Computed substitutions in a minibinder against a bacterial N-acetyltransferase

The target was a bacterial N-acetyltransferase, a member of a class of enzymes that transfer acetyl groups to amines; the chain modelled may be one domain of it.

Target sequence: MHIRPATDTDIPQLVEVWERGSLIAHDFIPASYWRGQREAMAEQYLPAAETYVIVGSDGESPAGFLSLMDSRVAALFVEPEAQGRGLGRELLRHAMTLRDSLDLQVYQKNETAVQFYKRQGFVVTDNCTDPNTGEAEYVMAWSQQASG

The binder was a 94-residue minibinder built from helices, a short stretch of strand and an extended C-terminal tail.

Starting design: SLEELLEALKELFKDDPKLMKLIANHIKQSKLFKEKIEELLKKYSKEEVKEMFEEHKEELKEAHKEGKIPKGVEIKMKFKGENITLKLRPPWGN

No binding was measured in a laboratory: the structures were computed, and each effect was called from a structure prediction model's confidence in the modelled interface.

In the starting model, three parts of the binder met the target. The tail lay deepest: binder Trp92 sat among target Met41, Tyr45, Leu46, Met69 and Ala74, beside binder Pro91, while binder Asn94 hydrogen-bonded to target Tyr117 and to the backbone of Val73. Helix 2 of the binder ran along target helix residues, with Lys21 forming salt bridges to Glu39 and Glu43. Around these, binder Lys71 paired with target Asp70, binder Arg89 paired with target Asp130 and Glu137, and binder residues 30 to 32 met the target loop at Pro131 and Asn132. Each mutant below was compared with the parent, meaning the best design up to that point.

1. The first mutant carried K18N. Lys18, on helix 2 of the binder, made only marginal contact with target Gln44. The predicted binding call for K18N against the target was no change, and the parent was retained. Asn18 was just as peripheral, so a shorter, uncharged side chain probably had little there to gain or lose.

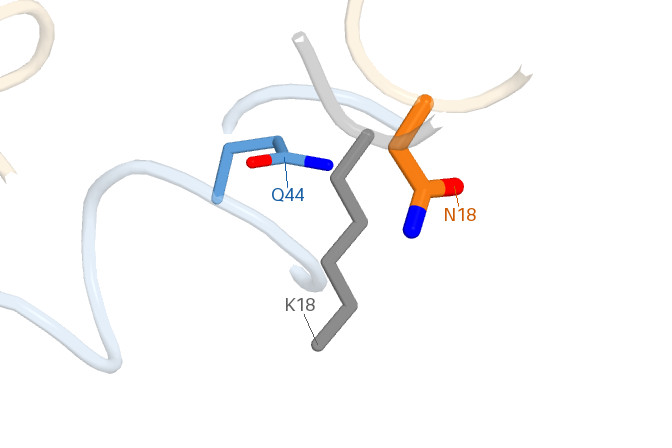
Close-up of K18N beside target Gln44, with the old side chain in gray, the new one in orange and the target in blue. Here and below, any dashes link polar atoms that lie close in one sampled model; the text goes by what most predictions agree on, which may be fewer bonds.

2. The next substitution was K71E, in a binder loop. Lys71 lay against target Met69 and Asp70, formed a salt bridge with Asp70, and hydrogen-bonded through its backbone to Arg72. Relative to the parent, K71E was predicted to disfavor complex formation with the target, and it was not kept. Glu71 still touched Met69, but the salt bridge and the backbone bond were gone. The likely reason is charge: a negative side chain now faced the negative Asp70.

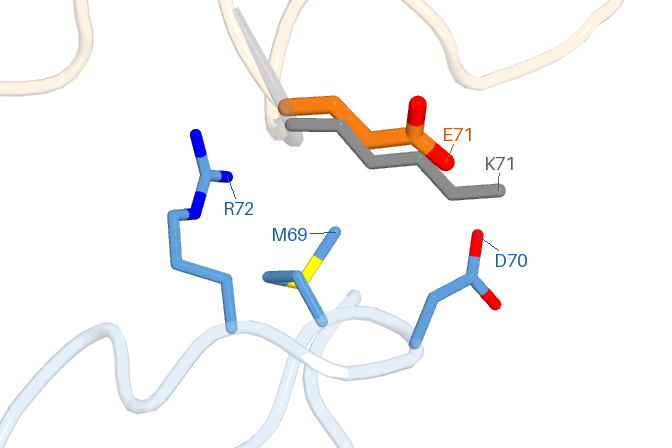
Close-up of K71E with target Met69, Asp70 and Arg72.

3. Q29H changed helix 2 of the binder, where Gln29 rested on target Tyr33 and Gln37. With Q29H, interaction with the target was predicted to be favoured, and the substitution was carried forward. His29 kept Tyr33 but lost Gln37, while binder Ser30, Pro70 and Pro91 each gained a contact nearby. An aromatic ring may simply suit the aromatic Tyr33 better than an amide does.

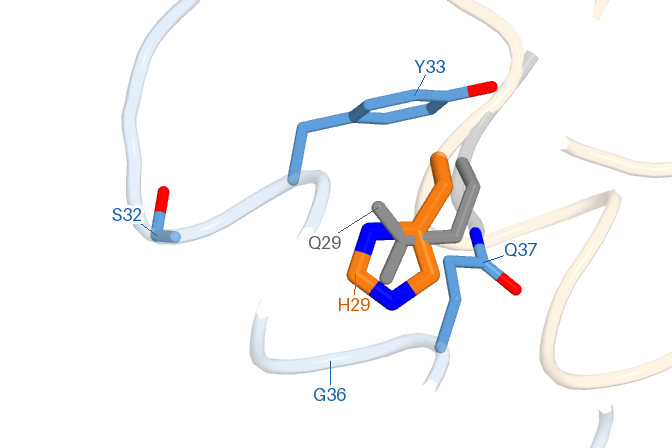
Close-up of Q29H with target Ser32, Tyr33, Gly36 and Gln37.

4. L32E was placed at the start of helix 3. Leu32 packed against target Pro131 and shared a backbone-to-backbone hydrogen bond with it. Mutant: L32E; predicted classification: strongly affinity-enhancing. It became part of the parent. Glu32 kept both contacts, and the side chain of binder Ser30 moved its hydrogen bond from the backbone of Pro131 to Asn132. A side chain with a polar end may suit this loop better than a purely greasy one, but the contacts do not account for so large an effect.

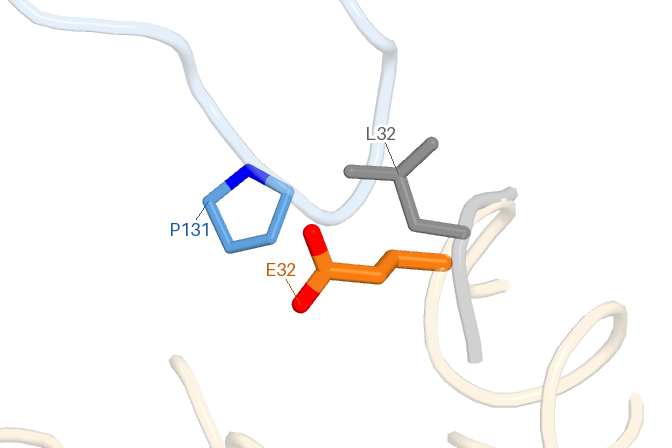
Close-up of L32E with target Pro131.

5. S30G removed the side chain of Ser30, in the binder loop between helices 2 and 3, which packed against target Asn132 and hydrogen-bonded to it. Note on S30G: predicted binding went down, and the parent stood. Gly30 came only marginally near Pro131 and Asn132. Loss of the polar hydroxyl, and of its hydrogen bond, is the probable cause.

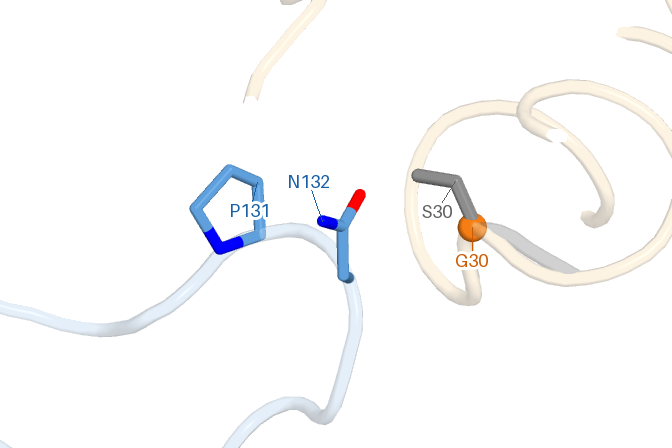
Close-up of S30G with target Pro131 and Asn132.

6. Two substitutions were made together, K36T/P90G. Lys36, on helix 3, had no steady contact with the target; Pro90, in the tail, packed on target Tyr45. The predicted binding call for K36T/P90G was a gain, and both were carried forward. Thr36 also touched nothing, and Gly90 was left with only slight contact to Tyr45 and Asn132. Elsewhere, binder Pro91 gained target Trp18, while Trp92 lost Ala49 and Ser67. The contacts do not explain the gain, and it cannot be assigned to either substitution.

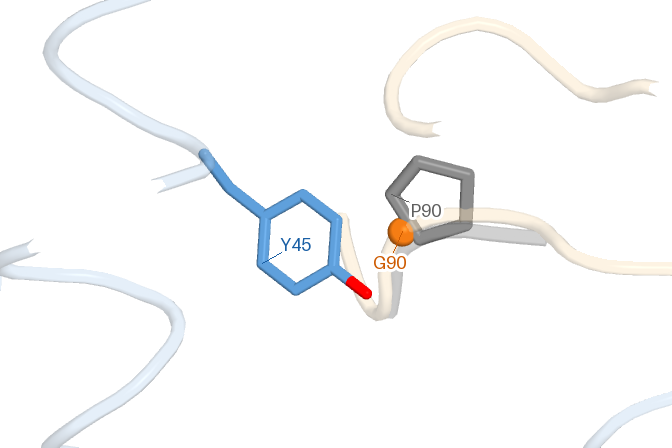
Close-up of P90G with target Tyr45.

7. R89K tested the tail residue Arg89, which formed salt bridges with target Asp130 and Glu137 and a backbone hydrogen bond to Asn132. Relative to the parent, R89K was predicted to leave complex formation with the target unaffected, and it was not adopted. Lys89 held Asp130 and the backbone bond, lost Glu137 and touched Pro131. Keeping a positive charge near Asp130 was probably enough.

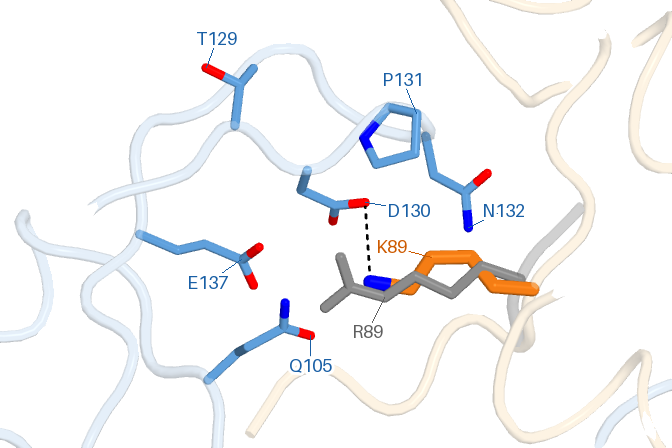
Close-up of R89K with target Gln105, Thr129, Asp130, Pro131, Asn132 and Glu137.

8. H29R/R89Y altered two sites at once. His29 packed on target Tyr33 and Gly36, and Arg89 made the salt bridges just described. With H29R/R89Y, interaction with the target was predicted to be strongly disfavoured, and the parent was retained. The model did not settle on a reliable arrangement of the complex, so no new contacts could be read. The double change put a positive charge at 29 and removed one at 89, but the loss cannot be divided between them.

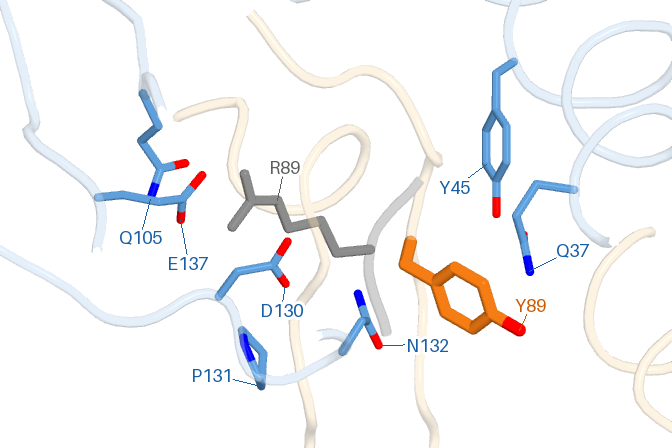
Close-up of R89Y with target Gln37, Tyr45, Gln105, Asp130, Pro131, Asn132 and Glu137.

9. E7K reversed a charge on helix 1, where Glu7 had no steady contact with the target. Mutant: E7K; predicted classification: affinity-neutral. The parent was unchanged. Lys7 made no contact either, which fits a position away from the interface.

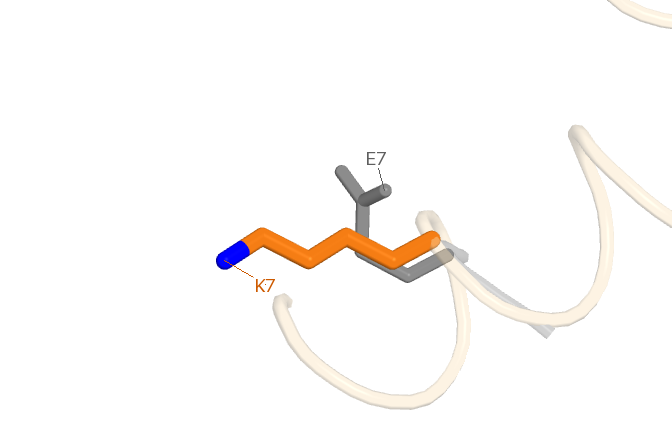
Close-up of E7K, with no target residue close enough to be drawn.

10. L22I reshaped a nonpolar side chain on helix 2; Leu22 packed on target Gln44 and Tyr45. Note on L22I: predicted binding stayed put, and the parent was kept. Ile22 retained Gln44 but not Tyr45, and binder Pro91 lost contact with target Trp18 and Tyr33. A similar greasy side chain apparently served about as well despite these losses.

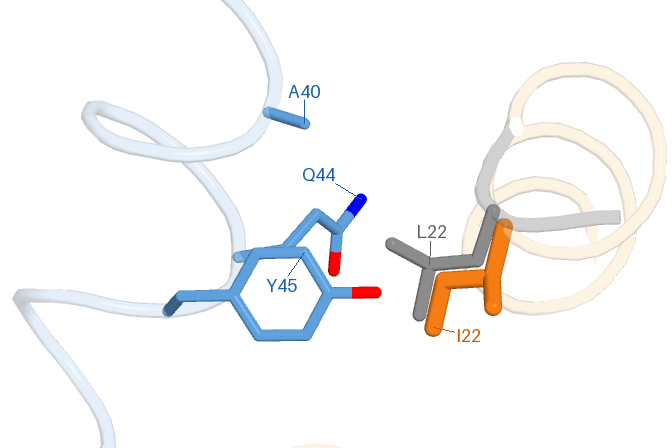
Close-up of L22I with target Ala40, Gln44 and Tyr45.

11. L22V shortened the same residue, Leu22, which in the parent still rested on target Gln44 and Tyr45. The predicted binding call for L22V was no change, and it was not carried forward. The contacts changed just as they had with isoleucine. This suggests that a nonpolar side chain matters more here than its exact size.

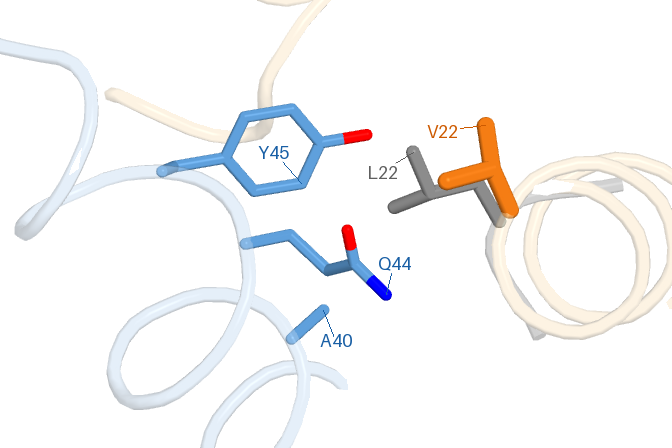
Close-up of L22V with target Ala40, Gln44 and Tyr45.

12. K18R returned to helix 2. In the current parent, Lys18 packed on target Gln44 and hydrogen-bonded to it through its backbone. Relative to the parent, K18R was predicted to leave complex formation unaffected, and the parent stood. Arg18 kept both contacts and added a side-chain hydrogen bond to the backbone of Glu43. With the positive charge conserved, that extra bond brought no predicted benefit.

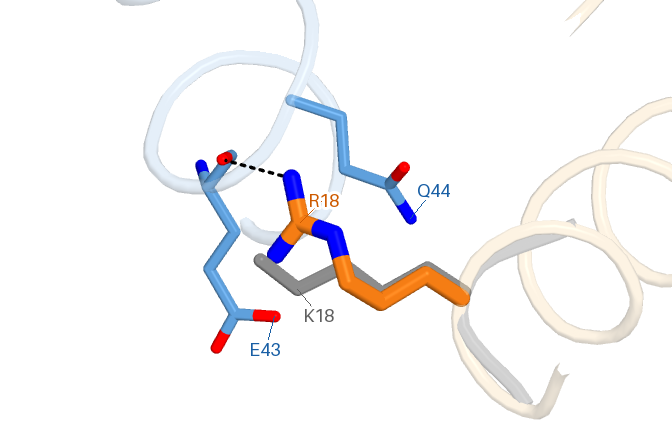
Close-up of K18R with target Glu43 and Gln44.

13. P70M replaced a loop proline of the binder that packed on target Tyr45, Ala48 and Met69. With P70M, interaction with the target was predicted to be unaffected, and the substitution was dropped. Met70 exchanged Met69 for Gln44 and kept the other two, while binder Trp92 regained Ala49 and Ser67. One nonpolar side chain probably stood in for another.

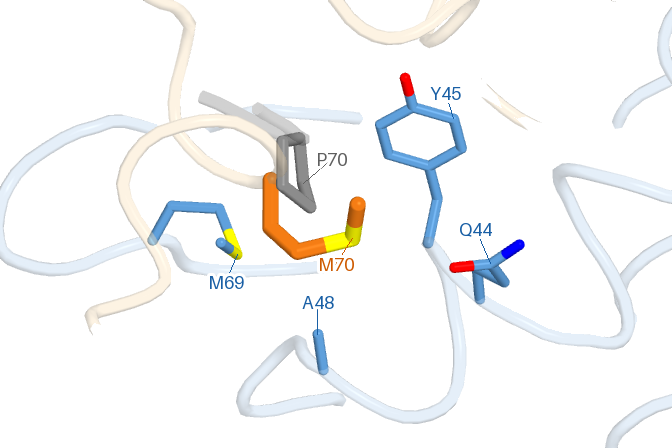
Close-up of P70M with target Gln44, Tyr45, Ala48 and Met69.

14. E32Y/K87F placed two aromatic residues near target Pro131, which both Glu32 and the strand residue Lys87 already touched. Mutant: E32Y/K87F; predicted classification: affinity-neutral. Neither was kept. Tyr32 preserved the backbone bond and reached Thr129 and Gly134 as well, while Phe87 stayed on Pro131. The wider contact earned nothing overall, though opposing effects of the two substitutions could be hidden.

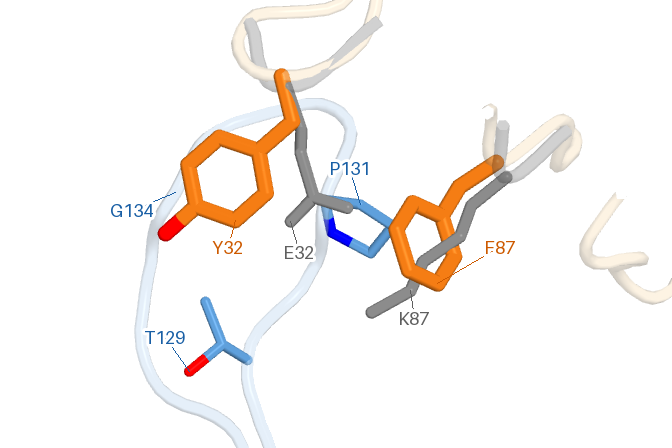
Close-up of E32Y/K87F with target Thr129, Pro131 and Gly134.

15. G93S added a small polar side chain in the tail, where Gly93 hydrogen-bonded through its backbone to target His26. Note on G93S: predicted binding stayed put, and the parent was retained. Ser93 packed on Tyr107 and hydrogen-bonded to Glu137, but the bond to His26 was gone, as was the backbone bond from binder Pro91 to Trp18. New polar contacts appear to have offset lost ones.

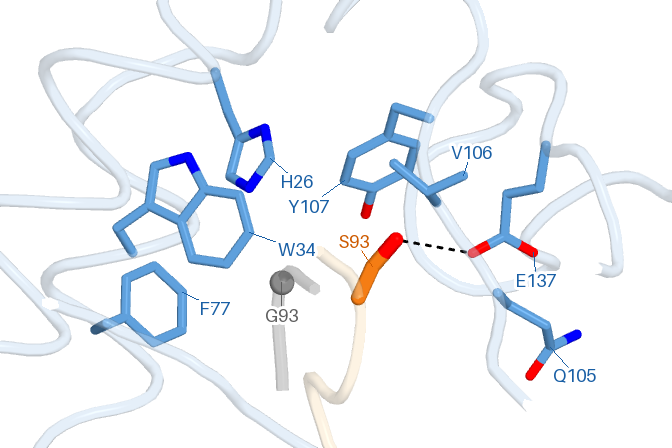
Close-up of G93S with target His26, Trp34, Phe77, Gln105, Val106, Tyr107 and Glu137.

16. H29W enlarged the ring on helix 2; His29 packed on target Tyr33 and Gly36. The predicted binding call for H29W was no change, and histidine was kept. Trp29 held both contacts and added Ser32 and Gln37. Both side chains are aromatic, which may be why they ranked alike; the larger surface gave no visible advantage.

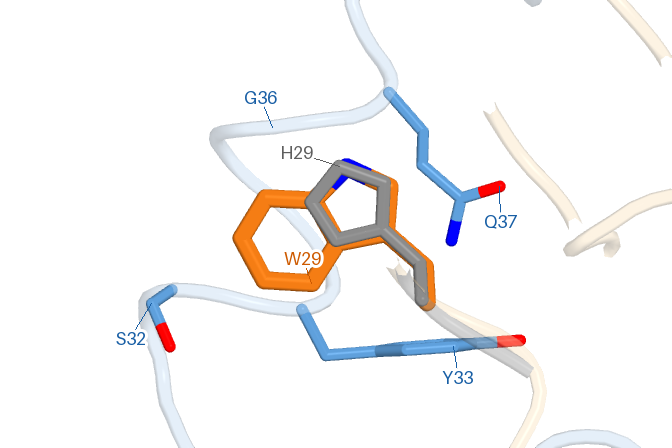
Close-up of H29W with target Ser32, Tyr33, Gly36 and Gln37.

17. K21S removed a charge from helix 2, where Lys21 formed salt bridges with target Glu39 and Glu43. Relative to the parent, K21S was predicted to leave complex formation unaffected, and the parent stood. Ser21 made only slight contact with Gln44. Both salt bridges were lost without a predicted penalty, so they probably contributed little to the modelled interface.

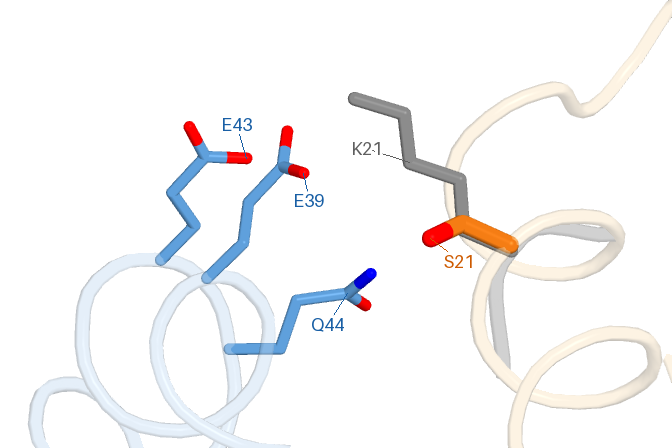
Close-up of K21S with target Glu39, Glu43 and Gln44.

The best design overall was therefore the parent carrying Q29H/L32E/K36T/P90G, predicted to be far better than the starting design.

Final design: SLEELLEALKELFKDDPKLMKLIANHIKHSKEFKETIEELLKKYSKEEVKEMFEEHKEELKEAHKEGKIPKGVEIKMKFKGENITLKLRGPWGN

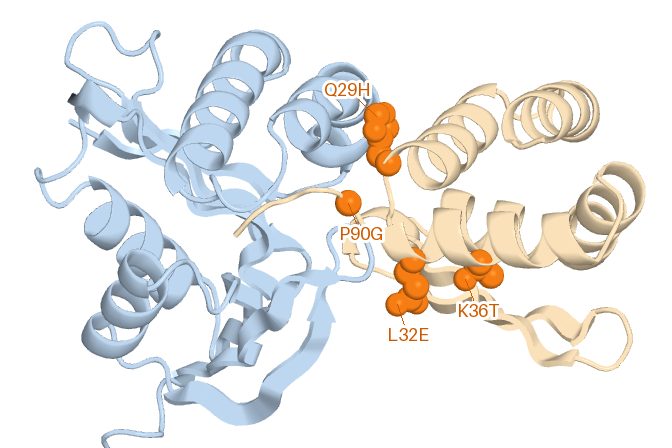
The whole final complex, with the target in pale blue, the binder in pale orange and the side chains that differ from the start as orange spheres.

What this target wants from a binder

The predictions favor a nonpolar tail anchor, with Pro91 and Trp92 among target Trp18, Met41, Tyr45 and Met69, and Asn94 bonded to Tyr117; these three were never varied, so their importance is inferred from contacts alone. Beside the anchor, position 71 favors a positive side chain facing Asp70, and a negative one is best avoided. Position 89 accepts either lysine or arginine near Asp130.

At the Pro131 and Asn132 loop, the predictions favor a small hydrogen-bonding side chain at 30 rather than glycine, and glutamate rather than leucine at 32. Tyrosine at 32 was tolerated, but only alongside K87F. Position 29 favors an aromatic ring against Tyr33. Arginine there, combined with tyrosine at 89, is a pairing to avoid, though which half did the harm is unknown. Glycine at 90 came with K36T, so its own value is unproven.

Helix 2 is more forgiving: position 22 accepted several nonpolar side chains, and changes at 18 and 21 made little predicted difference. Added contacts alone, as at 18, 29 and 93, were not a reliable route to a better prediction.